Side-chain swaps in a nanobody against a Tll0287-like protein

The starting design is a 113-residue nanobody that rests against a helix, strand and loop of its target, a Tll0287-like domain-containing protein from Schleiferiaceae. All structures and binding outcomes here are computed, and none was measured.

Target sequence: MKKYAVFLVLLSFILFYKCGQNASDASEETQSQFTGQARIDAQKIVSVAQSALLAELQKGLEGGDPAKAVTYCNERAYPVTDSLSKHFGVMIRRVALKYRNPANKPDSIETAVLQHMAELSAKGQIPPAQTIDLFDGYIRHFEPIIMKPLCLNCHGVRERGDIAPATMDEIRKRYPDDRAYDFNLNELRGAWVVYMAANSAPDQKNK

Starting nanobody: QVQLQESGGGLVQAGGSLRLSCAASGNIFSLYNMGWYRQAPGKEREFVAAITRDGTTYYADSVKGRFTISRDNAKNTVYLQMNSLKPEDTAVYYCASGPNGYWGQGTQVTVSS

In silico complex, binder last:
């Protein structure tokens, strides 16, 4: 925790300033019903989490061996997100319709939101982030994960050769039920989800 | 405070259709997201559909393509059009509104095989 806390403090000051500017560009339309501090806080949390996982990926790639990076990231992704969840007092997940790790399988609500984002993506749009209250005591912030060139090394088109054979072997070893391949650039890979408690308690007695 | 009243439930044969309505009291309906949850006997309440104040819709995978949520802000009413009903759709259907998690009393939908 301390190594990430030190890194997070320095980057979070810089990233918070930049994220505030970028958040107004990307999310203004979808935020009209949930404008406020919760969305801003969730976007900051996602920015920190993305930076932390990118740093772990970079460490895994330092040896120049993408297959070794698969092993390293497999071992590091959940400890990093769990640590950040505890630090911020929220639940942070990554979910995808085509997931590699079974722990990233979406629940019913997560699936509904991901399918909406996927429909926009299929029309050639970049899905906006969604900050929504679905009446169960949580505000959920969904930040789309869009395929970038680096992502192709592990999630790209198999017949195109985007994923090296040694990388594919390590993926099969670690994730025998993997579905997270054959993605192109700019496709929806999945989403970050941040769960925040709603400001008022729902009536739980009706459940 | 918002009060929600569901109507339109009933008994229907598999393959049939029903339209649920949820009338909201109060003058701030247009400011809230609205939705439907359902609960079958012995099961947890599950998400069915939601519509945001701006009209974006979300559907549970089990109902997508068969159910359509809509809202009429002039009537303070949200609707759930349920087509191609299946026995597994049998449940009490609850209308819900945020941000405070207001819930209706529920309306029974029974789909016979």
């Amino acid at each position: 925790m301390k190594k990430y806390a030190v890194f997070l403090v320095l980057l979070s000051f810089i990233l918070f300033y930049k994220c505030g500017q970028n958040a107004s560009d990307a999310s203004e339309e979808t935020q009209s019903q949930f404008t406020g501090q919760a969305r801003i806080d969730a976007q900051k949390i996602v920015s920190v989490a993305q930076s932390a996982l990118l740093a772990e990926l970079q460490k895994g790639l330092e040896g120049g061996d993408p297959a070794k990076a698969v092993t390293y990231c497999n071992e590091r992704a959940y400890p990093v997100t769990d640590s950040l969840s505890k630090h911020f007092g929220v639940m942070i997940r990554r979910v995808a319709l085509k997931y590699r790790n079974p722990a990233n399988k979406p629940d019913s609500i997560e699936t509904a939101v991901l399918q909406h984002m996927a429909e926009l993506s299929a029309k050639g749009q970049i899905p906006p982030a969604q900050t929504i209250d679905l009446f169960d005591g949580y505000i959920r912030h969904f930040e789309p994960i869009i395929m970038k060139p680096l992502c192709l090394n592990c999630h790209g088109v198999r017949e195109r050769g985007d994923i090296a054979p040694a990388t594919m072997d390590e993926i099969r070893k670690r994730y025998p039920d993997d579905r997270a391949y054959d993605f192109n650039l700019n496709e929806l890979r999945g989403a970050w989800v941040v769960y925040m408690a709603a400001n008022s308690a729902p009536d739980q007695k009706n459940k | 405070q918002v009060q929600l009243q569901e109507s339109g439930g009933g008994l229907v044969q598999a393959g049939g259709s029903l339209r649920l309505s949820c009338a909201a009291s109060g003058n701030i309906f247009s400011l809230y997201n609205m939705g439907w949850y359902r609960q079958a006997p012995g099961k947890e309440r599950e998400f069915v559909a939601a519509i945001t104040r701006d009209g974006t819709t979300y559907y549970a995978d089990s109902v997508k393509g068969r159910f359509t949520i809509s809202r009429d802000n002039a009537k303070n009413t949200v609707y759930l059009q349920m087509n191609s009903l299946k026995p597994e759709d049998t449940a009490v259907y609850y209308c819900a509104s945020g941000p405070n998690g207001y819930w209706g009393q529920g309306t029974q939908v029974t789909v016979s095989s």

Numbering is sequential, following no antibody scheme. The nanobody's Y58, in CDR2, lies against target A112, V113, H116 and I132 and hydrogen-bonds to Q130. Along the helix, binder F47 meets I109, T56 meets H116, D61 hydrogen-bonds to Q115, and K64 forms a salt bridge with E119. At the loop, binder N33, A96 and W103 gather around target F135, while N33 and Y37 hydrogen-bond to the backbone of D133 and L134, respectively. Each candidate is made from, and compared with, the best design so far, called the template.

1. Swapping Y to H at position 58, P to H at 99 and G to D at 101 greatly reduces predicted binding. Binder Y58 bridged the target's helix and strand, whereas P99 and G101 in CDR3 only grazed the loop. The candidate cannot be placed reliably, and no single swap can be blamed.

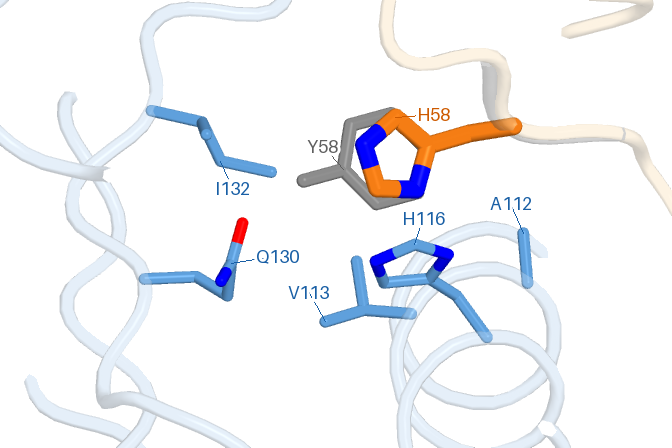
Y to H at 58, overlaid on the template's pose, with the old side chain gray, the new orange, and target A112, V113, H116, Q130 and I132 blue. Only one of the repeated predictions is pictured each time, with dashes for its possible hydrogen bonds; the text counts only contacts that most of the models share.

2. With Y to W at position 58, the nanobody is far less likely to bind, by the model. No dependable pose emerges, but tryptophan's larger double ring may be too bulky for the site between the target's helix and I132.

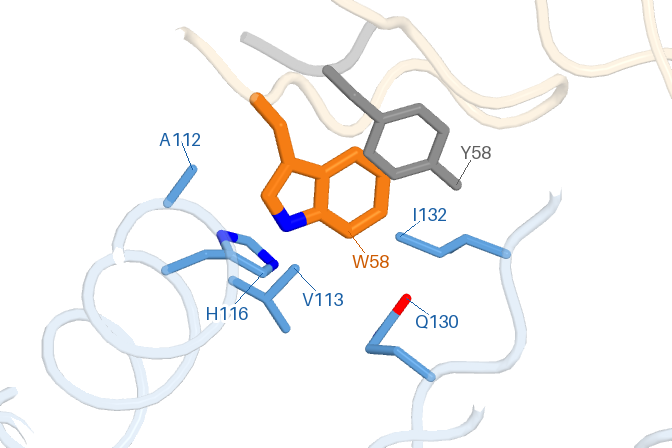
Y to W at 58, beside target A112, V113, H116, Q130 and I132.

3. Combining N to W at position 33, Y to T at 58 and Y to P at 59 sharply reduces predicted binding. The swaps replace both a hydrogen-bond partner of target D133 and the ring against the helix, and proline could distort CDR2. Without a trustworthy pose, the cause remains open.

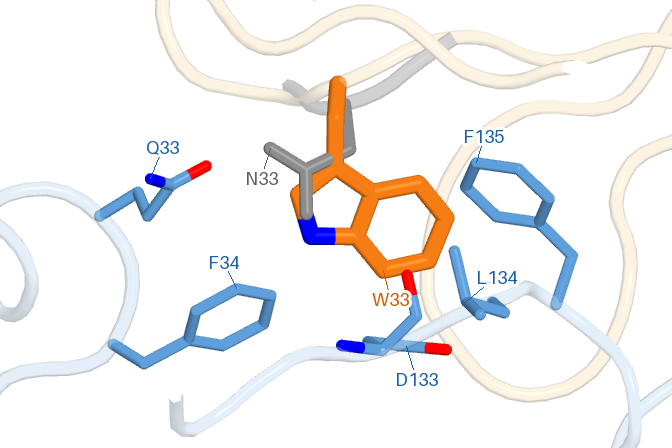
N to W at 33, overlaid on the template's pose, near target D133, L134 and F135.

4. The candidate with D to S at position 54 is predicted to bind worse. The swap removes a negative charge from CDR2, but neither residue touches the target consistently, so contacts do not explain the loss.

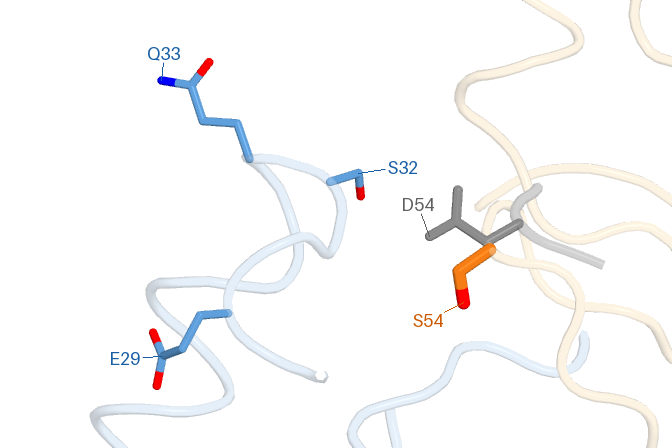
D to S at 54, with target E29, S32 and Q33.

5. Swapping A to N at position 50 and N to G at 100 leaves predicted binding much reduced. Binder N50 presses on target F135, which alanine only brushed, while position 100 stays marginal. The nanobody shifts, gaining hydrogen bonds from K64 and W103 but losing Y37's bond to the target L134 backbone. A larger, polar residue may crowd this hydrophobic spot, although glycine's flexibility could also contribute.

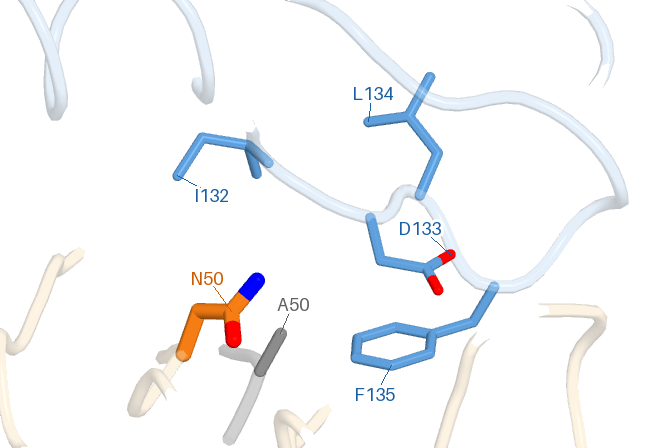
A to N at 50, beside target I132, D133, L134 and F135.

6. Y to F at position 58 improves predicted binding. The ring still meets target A112, V113, H116 and I132, while the hydroxyl and its bond to Q130 disappear. Plausibly, that bond did not repay the cost of stripping water from the hydroxyl. This candidate becomes the template.

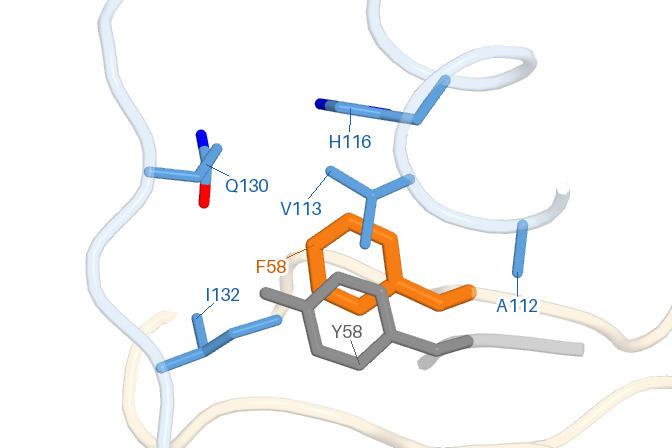
Y to F at 58, beside target A112, V113, H116, Q130 and I132.

7. With T to I at position 56 and G to S at 98, the candidate is predicted to bind far worse. Binder I56 reaches beyond target H116 to A112 and Q130, and S98 hydrogen-bonds to the D133 backbone. The nanobody moves, however, and its N33, F47 and F58 lose their packing against F135, I109 and H116, respectively. The new contacts apparently cannot replace the old.

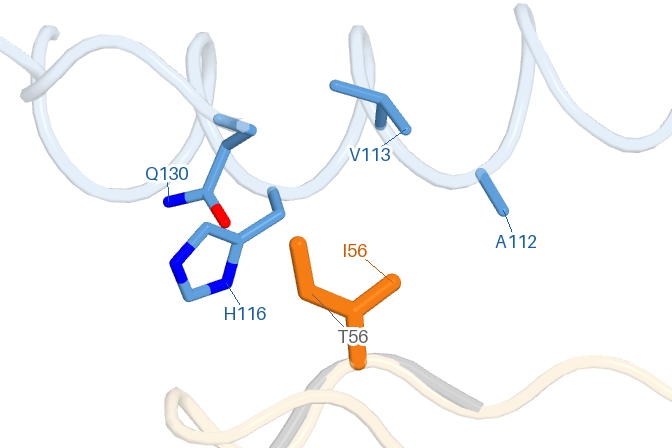
T to I at 56, with the template overlaid on the new pose, near target A112, V113, H116 and Q130.

8. N to F at position 33 with Y to F at 59 makes binding much less likely, by the model. Binder F33 keeps asparagine's contact with target F135 and adds T35, I132 and D133, while F59 remains peripheral. Extra contacts do not explain the loss, though a nonpolar ring may sit poorly against charged D133.

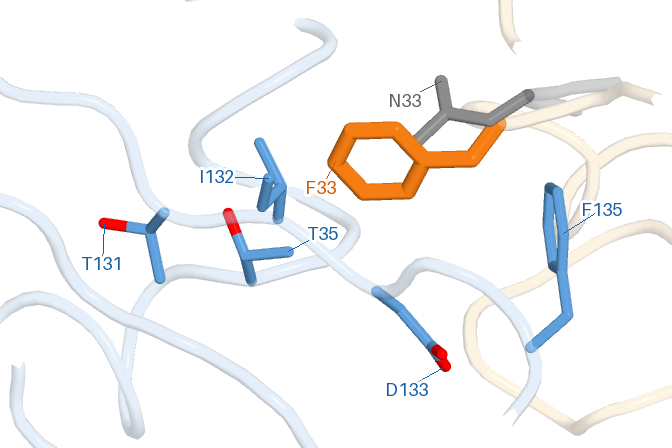
N to F at 33, among target T35, I132, D133 and F135.

9. After P to T at position 99, predicted binding is essentially unchanged. Proline skimmed target Q31 and D133; threonine rests against D133 and hydrogen-bonds to it through the binder's backbone, perhaps merely replacing a bond to water. The template keeps proline.

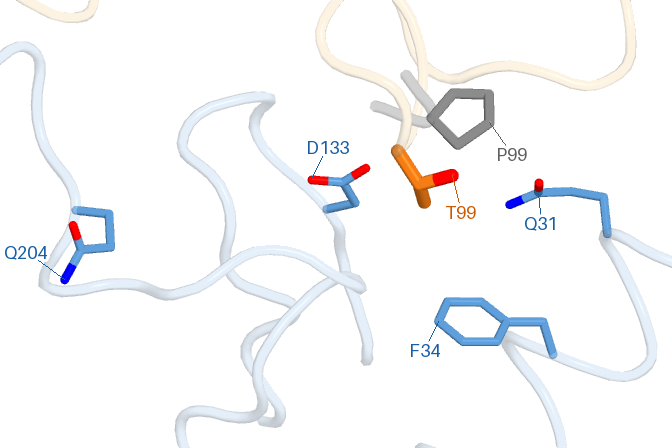
P to T at 99, near target Q31, F34 and D133.

10. A candidate carrying I to L at position 28, F to Y at 58 and S to N at 97 is predicted to bind much worse. Binder Y58 regains its bond to target Q130, L28 and N97 make only glancing contact, and W103 no longer lies against target F135. Tyrosine's return probably contributes, given candidate 6, as may the looser hold on F135.

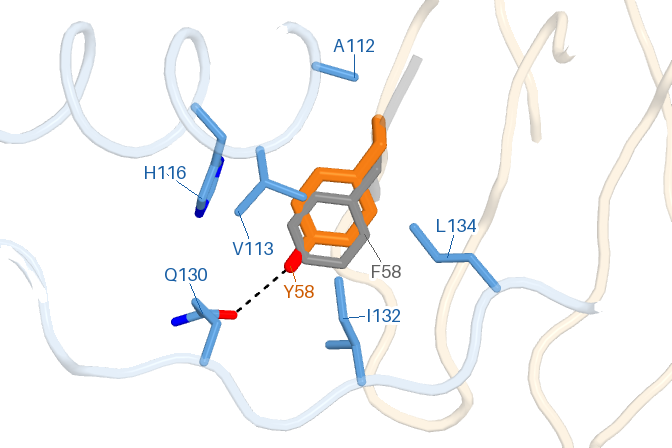
F to Y at 58, beside target A112, V113, H116, Q130 and I132.

11. Swapping F to L at position 58 and Y to F at 59 improves predicted binding, and both enter the template. Binder L58 retains target A112, V113 and H116 but gives up I132; position 59 still only brushes the helix. Compact, nonpolar leucine may fit the helix better, although the swaps' contributions cannot be separated.

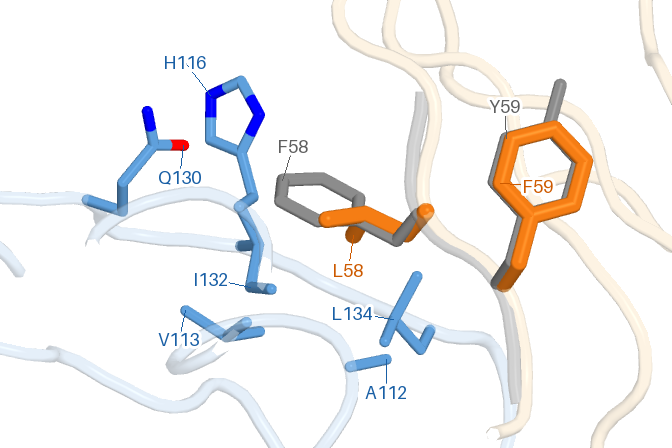
F to L at 58 and Y to F at 59, with target A112, V113, H116 and I132.

12. With L to R at position 31, T to L at 52 and N to R at 100, the nanobody is more likely to bind, by the model. In CDR1, L31 lay against target S27 and E28, whereas arginine forms a salt bridge with E28. Binder L52 reaches target I132, where threonine had no lasting contact, and R100 stays marginal. Charge pairing and hydrophobic contact could each help. All three swaps carry forward.

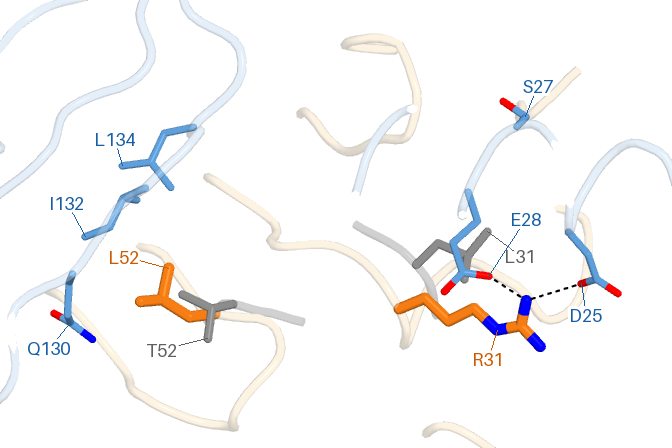
L to R at 31 and T to L at 52, with target S27, E28 and I132.

13. T to I at position 56 leaves predicted binding about the same. Either residue leans on target H116, suggesting that threonine's hydroxyl is dispensable. Binder R31 loses its close packing with target E28, and the template stands.

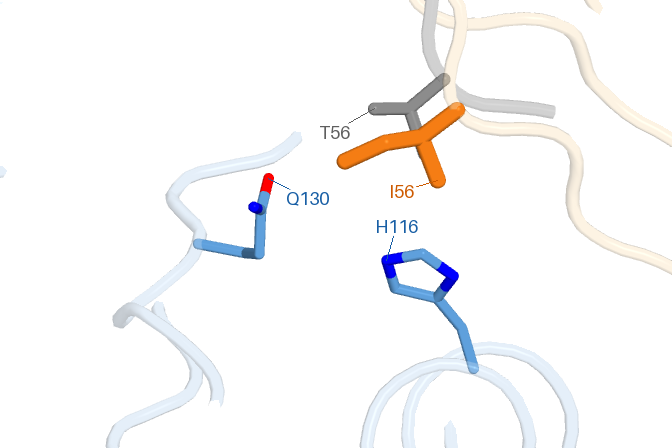
T to I at 56, beside target H116 and Q130.

14. Pairing T to I at position 56 with P to Y at 99 makes no appreciable difference to predicted binding. Binder I56 keeps target H116, but Y99 finds no stable partner where proline grazed Q31 and F135. Packing of binder R31 against E28 and F47 against L134 lapses. Neither swap is kept.

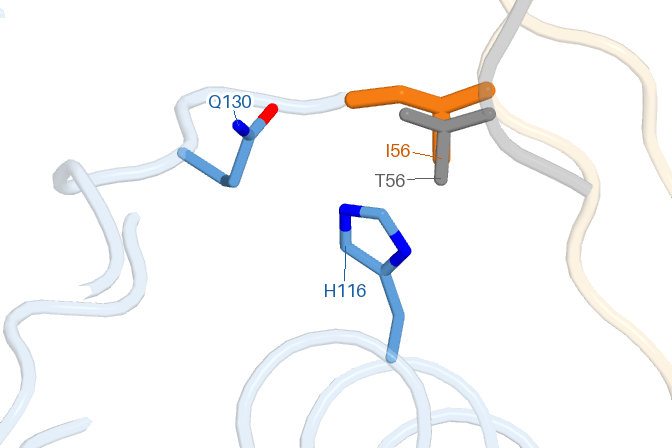
T to I at 56 in this candidate, with target H116 and Q130.

15. Swapping L to I at position 52 and L to P at 58 greatly reduces predicted binding. Binder I52 still meets target I132, but P58 trades V113 and H116 for I109 as the nanobody slides. Binder T56 leaves H116, and D61 loses its bond to Q115. Proline, which constrains the backbone, is the likelier cause, though it is not tested alone.

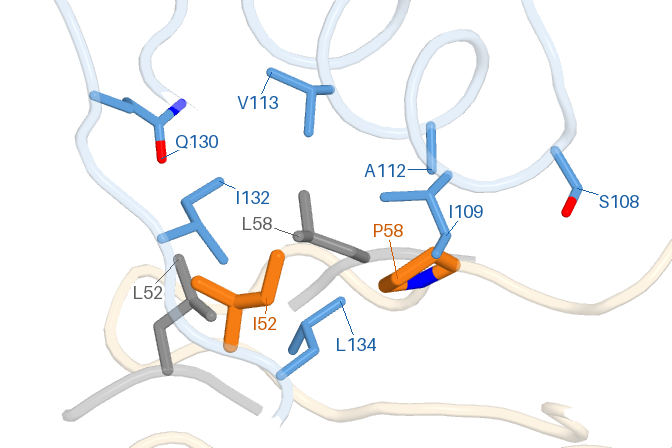
L to P at 58 and L to I at 52, with target I109, A112, V113 and I132.

Candidate 12 is the best overall and is predicted to bind far better than the starting design, from which it differs by R31, L52, L58, F59 and R100.

Final nanobody: QVQLQESGGGLVQAGGSLRLSCAASGNIFSRYNMGWYRQAPGKEREFVAAILRDGTTLFADSVKGRFTISRDNAKNTVYLQMNSLKPEDTAVYYCASGPRGYWGQGTQVTVSS

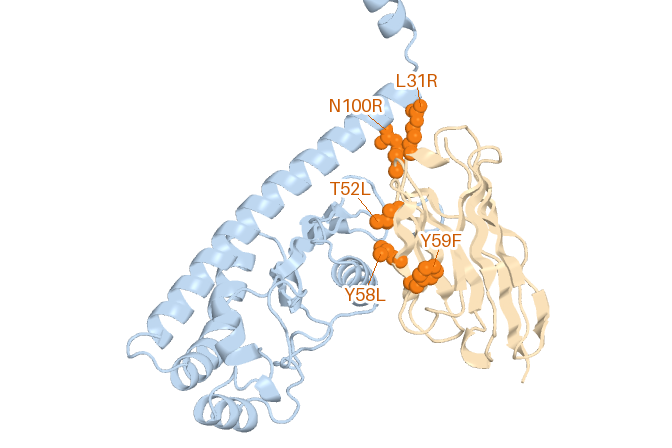
The final complex, with the target pale blue, the binder pale orange and the changed side chains as orange spheres.

The predictions favor a moderately sized nonpolar side chain, leucine or phenylalanine, at binder position 58 against target A112, V113 and H116. Arginine at 31 opposite target E28 and leucine at 52 against I132 are favored as part of a joint change. Around these, the binder holds the helix through aromatic F47, polar D61, positive K64 and either threonine or isoleucine at 56. It holds the loop through small residues near F135 and hydrogen bonds from N33, Y37 and W103 to the target's backbone. Binder position 99 tolerates some variation.

The predictions disfavor tryptophan and tyrosine at 58. Less certainly, because the swaps came in groups, they also disfavor histidine, threonine or proline there, aromatic rings at 33, and larger residues at 50 or 98. Binder D54 is better kept than swapped for serine, and added contacts that displace the established pose are best avoided.